# Editing an antibody Fv against a Methylophaga peptidase

A lone arginine stands among the glutamates and aspartates of this site on a Methylophaga peptidase, a surface built mostly from strands. The binder is an antibody Fv with a heavy chain (HC) and a light chain (LC).

Target: MLFILPCHNLQADEDADRARMLKQRGDILPLEQVIQSAMAVKSGQILETELDEEDGRYIYELEILDDRGQVWELELDASTAELIELESED

Starting Fv: VH: EVQLVQSGAEVKKPGSSVKVSCKASGYDFNVKAISWVRQAPGQGLEWMGVIKIKKGKTNYAQKFQGRVTITADESTSTAYMELSSLRSEDTAVYYCARSLRSRAHKIGYWGQGTLVTVSS VL: NFMLTQPHSVSESPGKTVTISCTRSSGSIGSSFVQWYQQRPGSAPTTVIYENKKRPSGVPDRFSGSIDSSSNSASLTISGLKTEDEADYYCQSYDSSRGVIVFGGGTKLTVL

Numbering is sequential along each chain, and residues without HC or LC belong to the target. All structures and binding effects are computed, and none has been checked by experiment. Each design modifies the incumbent, the best design so far.

## HC R98K

Q: HC R98, at the base of CDR-H3, forms a salt bridge with E54. What does lysine do there?

A: Predicted affinity is about the same, so the incumbent stays. The lysine has no steady contact, but LC Y50 now hydrogen-bonds to E54, which may compensate.

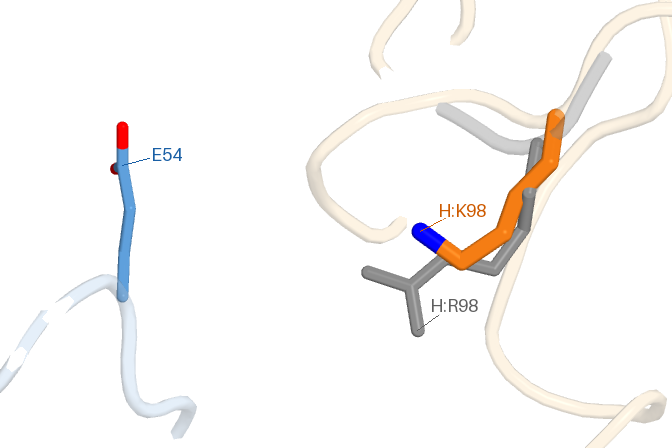
HC R98K beside E54, with the old side chain gray, the new one orange and the target blue. Here and below, any dashes link polar atoms that lie close in one sampled model; the text counts only contacts that most of the models share.

## HC S102E/LC S96D

Q: HC S102 hydrogen-bonds to E61, and LC S96 grazes E87. What if both become acidic?

A: Predicted affinity hardly moves, and neither edit is kept. HC E102 sits near the like charges of E48, E50 and E61, while LC D96 stays peripheral. The contacts do not clearly explain this tolerance.

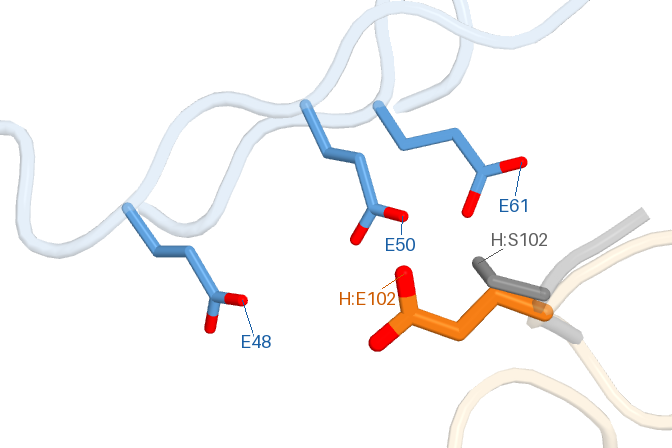
HC S102E with E48, E50 and E61.

## HC R101L/LC F33S

Q: HC R101 packs against E54 and I59 and pairs with E75, close to R57. LC F33 rests on I84 and E85. How do leucine and serine compare?

A: They roughly tie in predicted affinity, and the incumbent remains. HC L101 lies against D52 and I59, and LC S33 hydrogen-bonds to E85. Relief from repulsion by R57 may offset the lost salt bridge.

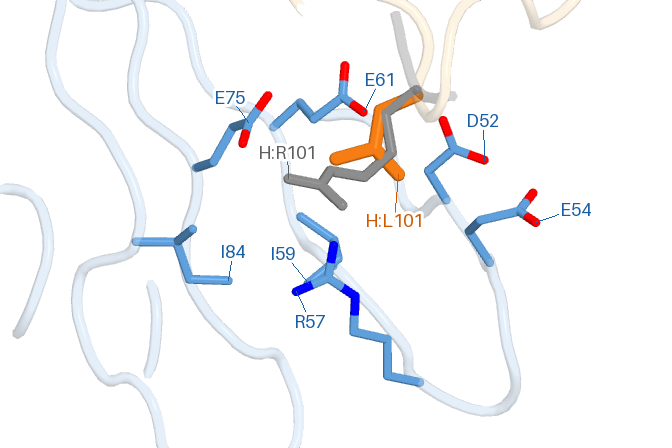
HC R101L among D52, R57, I59 and E75.

## HC L100P

Q: HC L100 leans on E54 from CDR-H3. What follows from proline?

A: Predicted affinity is lower, so leucine stays. No reliable pose emerges. Proline restricts the backbone and removes its amide hydrogen, which could distort the loop.

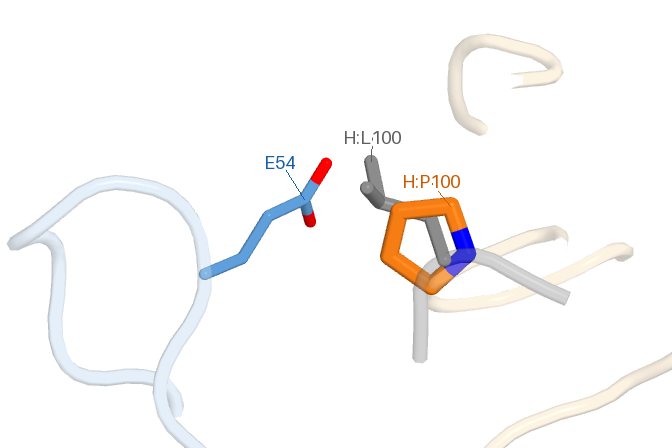
HC L100P next to E54.

## LC S57K

Q: LC S57, in CDR-L2, hydrogen-bonds to D55. How does lysine fare?

A: Predicted affinity is essentially unchanged, and serine is retained. Despite its opposite charge, the lysine only brushes D55. The lost hydrogen bonds seem to contribute little.

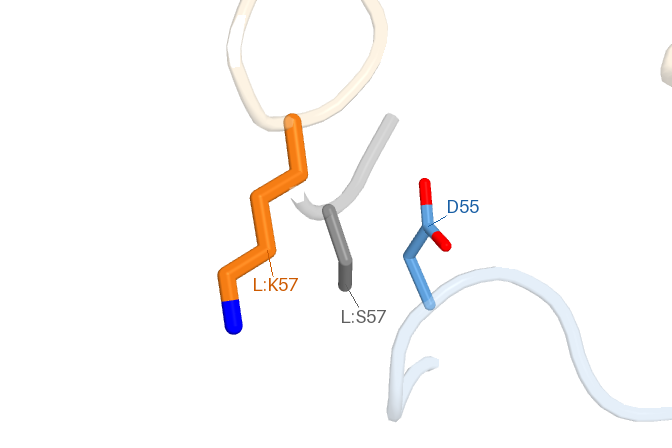
LC S57K next to D55.

## HC L100R

Q: What if HC L100, lying against E54, becomes arginine?

A: Predicted affinity holds level, leaving the incumbent in place. The pose shifts, and the arginine bridges to E54 and E75 while approaching R57. HC R101 trades its E75 bridge for one with E61 and leaves I59, so gains and losses may cancel.

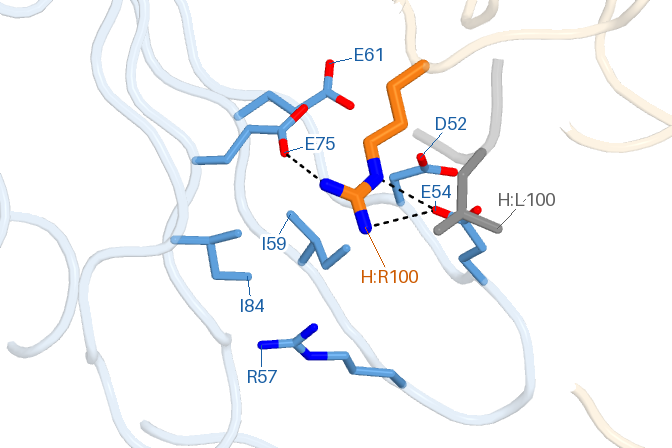
HC L100R with E54, R57 and E75, the old binder overlaid on the new pose.

## HC H105P

Q: HC H105, in CDR-H3, hydrogen-bonds to E85 and E87. What does proline do here?

A: It gives lower predicted affinity and is dropped. The complex cannot be modelled with confidence. Proline cannot donate those hydrogen bonds and may also bend the loop.

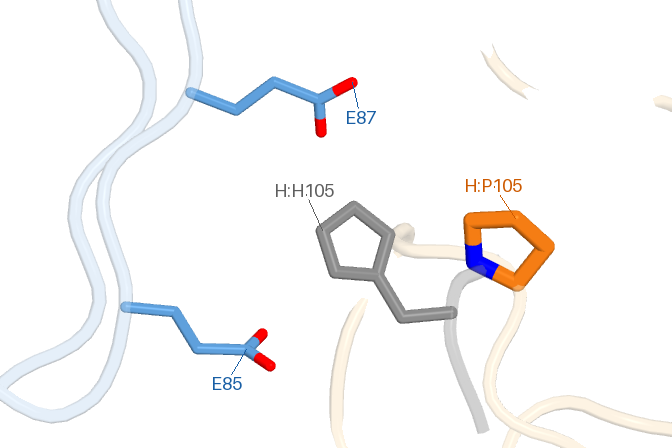
HC H105P with E85 and E87.

## HC H105K/LC Y50H

Q: HC H105 engages E85 and E87, while framework residue LC Y50 skims E54, D55 and R57. What about lysine and histidine, respectively?

A: The pair is lower in predicted affinity and is set aside. Its placement is uncertain. Positive charge may not replace the geometry of the HC H105 ring, though either edit could be responsible.

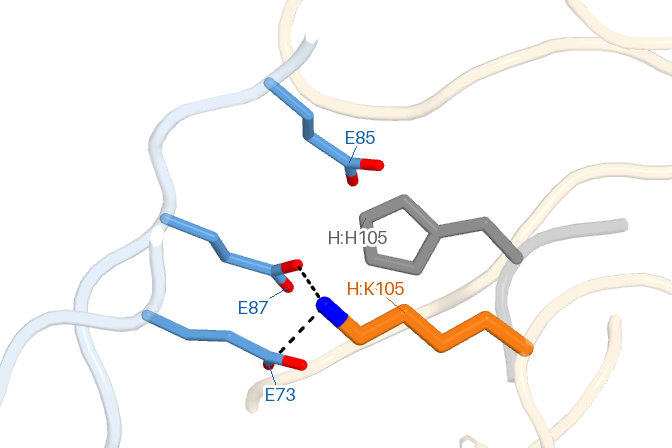
HC H105K with E73, E85 and E87.

## HC V31K/HC R101Y

Q: HC V31, in CDR-H1, touches E50. HC R101 lies across E54, I59 and E75, near R57. What happens with lysine at the first and tyrosine at the second?

A: Predicted affinity is higher, and this becomes the incumbent. HC K31 forms a salt bridge with helix residue D15. HC Y101 gives up the E75 bridge but keeps the packing, and hydrogen-bonds to R57 where two positive charges previously met. Either edit, or both, could explain the gain.

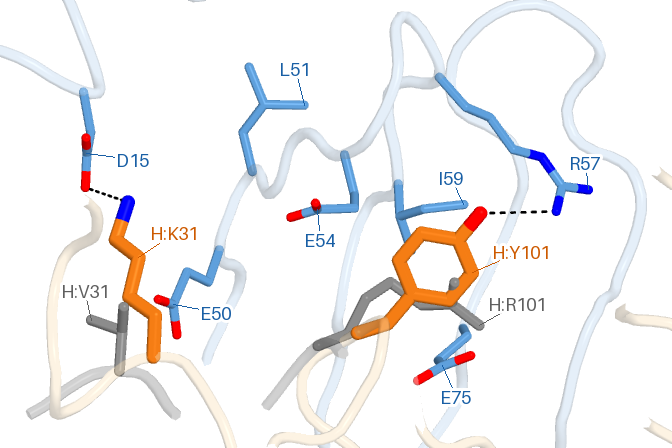
HC V31K/HC R101Y with D15, E50, E54, R57, I59 and E75.

## HC K32N/HC R98Y

Q: HC K32 now pairs with D52 and E54, and HC R98 with E54. How do asparagine and tyrosine perform?

A: Predicted affinity is far lower, so both originals stay. There is no dependable pose to inspect, but removing two positive charges from this acidic patch is a likely cause.

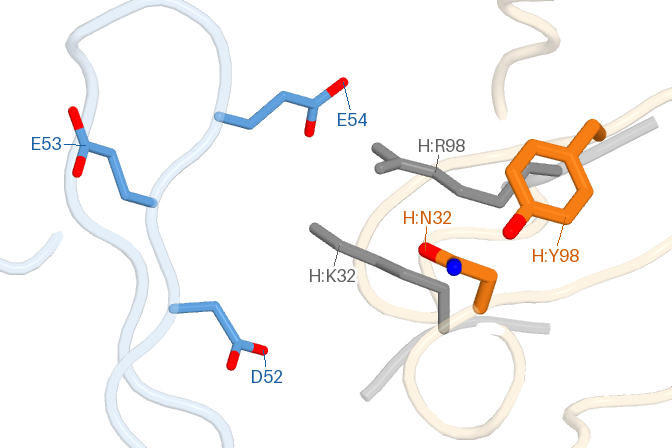
HC K32N/HC R98Y with D52, E53 and E54.

## HC Y101D

Q: HC Y101 covers E54, I59 and E75 and hydrogen-bonds to R57. What if it becomes aspartate?

A: Much lower predicted affinity results, and tyrosine remains. The binding mode is unresolved. Aspartate probably sacrifices packing and meets repulsion from E54 and E75 that outweighs any attraction to R57.

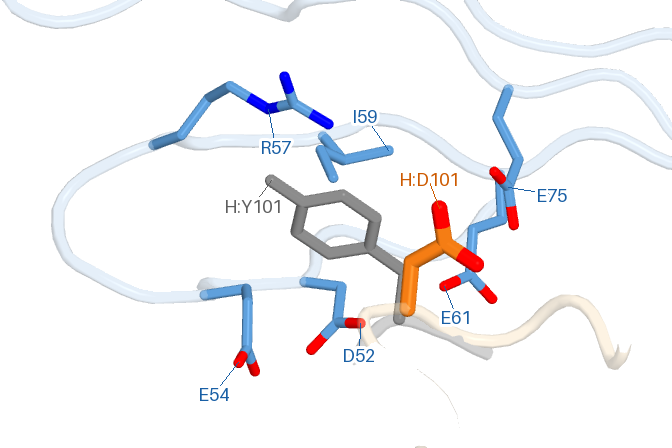
HC Y101D among E54, R57, I59 and E75.

## HC K57R/HC S102H

Q: HC K57, in CDR-H2, lightly touches E89 and D90, and HC S102 hydrogen-bonds to E61. What do arginine and histidine bring?

A: Predicted affinity comes out lower, and the incumbent stands. HC R57 gains a salt bridge with E89. HC H102 makes a backbone hydrogen bond with D52 but loses the bond to E61. Histidine may fit less well, although the contacts do not settle the cause.

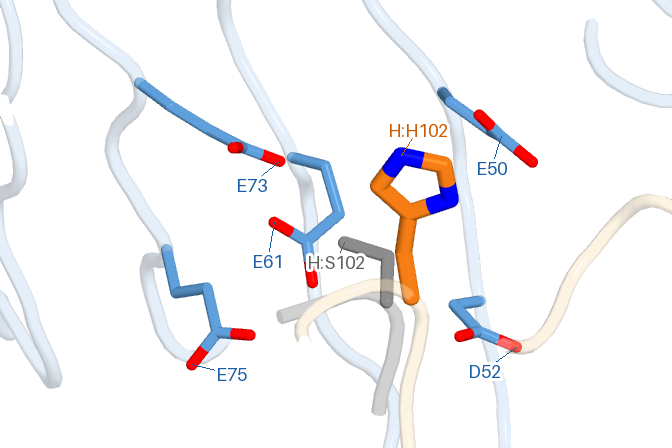
HC S102H with D52, E61 and E75.

## HC Y101V/LC Y50E

Q: HC Y101 spans E54, I59 and E75 and bonds to R57, which LC Y50 just reaches. How do valine and glutamate compare?

A: They are far lower in predicted affinity and are discarded. No trustworthy pose is found. Valine may cover too little surface, and glutamate adds negative charge facing an acidic target.

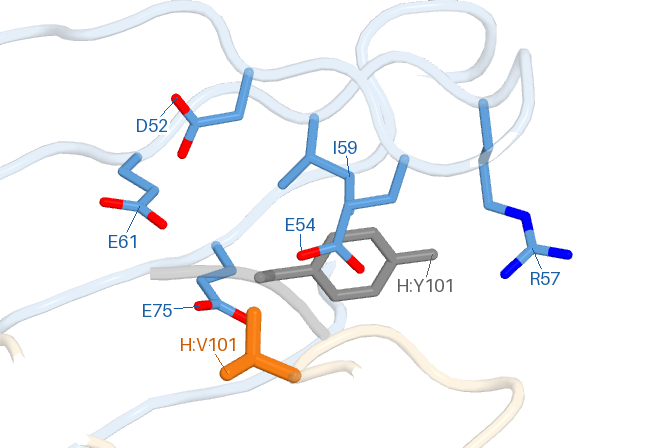
HC Y101V among E54, R57, I59 and E75.

## HC D28Y/LC G99K

Q: HC D28, in CDR-H1, hydrogen-bonds to Q11, and LC G99, in CDR-L3, grazes E87. What comes of tyrosine and lysine?

A: The design has higher predicted affinity and takes over as incumbent. HC Y28 hydrogen-bonds to E14, while LC K99 lies along E87 and bonds to the S88 backbone. Longer reach and a more positive net charge may both help, but the edits' contributions cannot be separated.

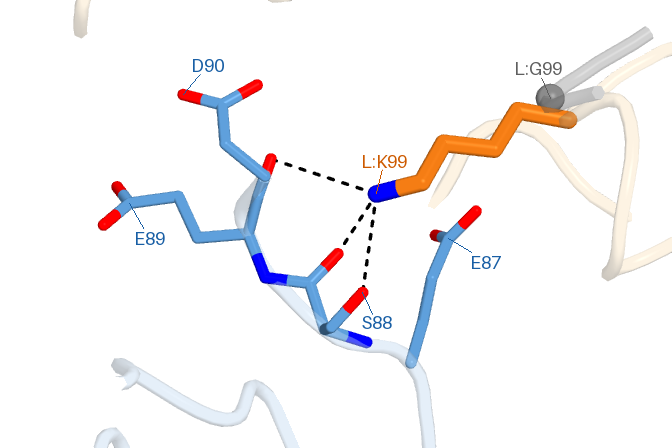
LC G99K with E87, S88, E89 and D90.

## HC Y101V/LC F33L

Q: HC Y101 contacts E54, R57, I59 and E75, and LC F33 rests on I84. What if they become valine and leucine?

A: Predicted affinity is lower, so both aromatics stay. HC V101 touches E54, I59 and E61 but loses R57 and E75, while LC L33 moves to E85. Both valine designs suggest the tyrosine matters, though neither isolates it.

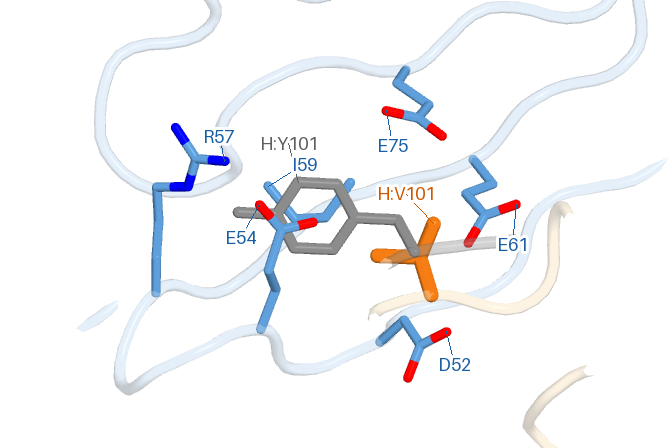
HC Y101V with E54, R57, I59, E61 and E75.

## HC R103S

Q: HC R103, in CDR-H3, forms a salt bridge with E73 and packs against E73 and E75, with a backbone hydrogen bond to the latter. What does serine do?

A: Predicted affinity is higher, and the edit is kept. Serine loses the bridge, retains the backbone bond and adds a side-chain bond to E75. HC H105 gains hydrogen bonds to E85 and E87, suggesting that the smaller residue lets the loop settle better.

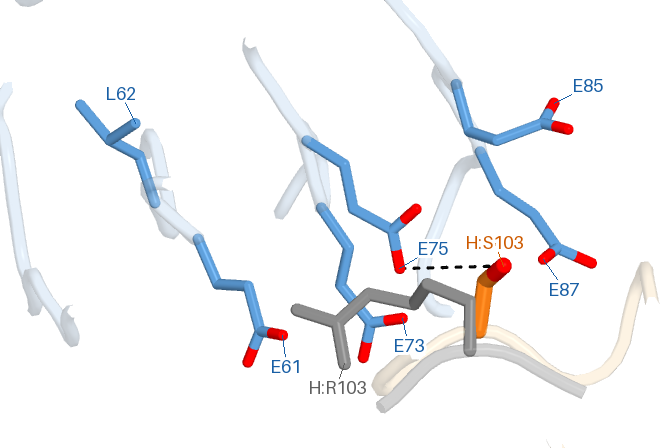
HC R103S with E73, E75, E85 and E87.

## HC D28Y/HC V31K/HC R101Y/HC R103S/LC G99K

The best design overall carries these edits. Its predicted affinity is far higher than that of the start, and its modelled interface is moderately confident.

Final Fv: VH: EVQLVQSGAEVKKPGSSVKVSCKASGYYFNKKAISWVRQAPGQGLEWMGVIKIKKGKTNYAQKFQGRVTITADESTSTAYMELSSLRSEDTAVYYCARSLYSSAHKIGYWGQGTLVTVSS VL: NFMLTQPHSVSESPGKTVTISCTRSSGSIGSSFVQWYQQRPGSAPTTVIYENKKRPSGVPDRFSGSIDSSSNSASLTISGLKTEDEADYYCQSYDSSRKVIVFGGGTKLTVL

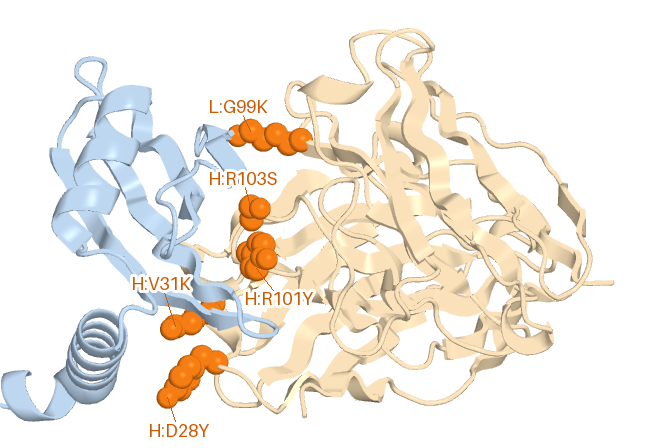
The final complex, with the target pale blue, the binder pale orange and the changed side chains as orange spheres.

## What this target wants

The predictions favor positive side chains around the acidic surface: HC K31 at D15, HC K32 and HC R98 at E54, and HC K52, HC K54, HC K55 and HC K106 at other glutamates. Near the edges, HC Y28 and LC K99 are favored as a pair.

Within CDR-H3, fit and hydrogen bonding appear to matter more than extra charge. The preferred residues are tyrosine at HC 101, over I59 and beside R57; small hydroxyl side chains at HC 102 and HC 103, facing E61 and E75; and histidine at HC 105, between E85 and E87.

The predictions argue against proline at HC 100 or HC 105, aspartate and probably valine at HC 101, and removing the charges at HC 32 and HC 98 together. A new salt bridge alone does not ensure higher predicted affinity.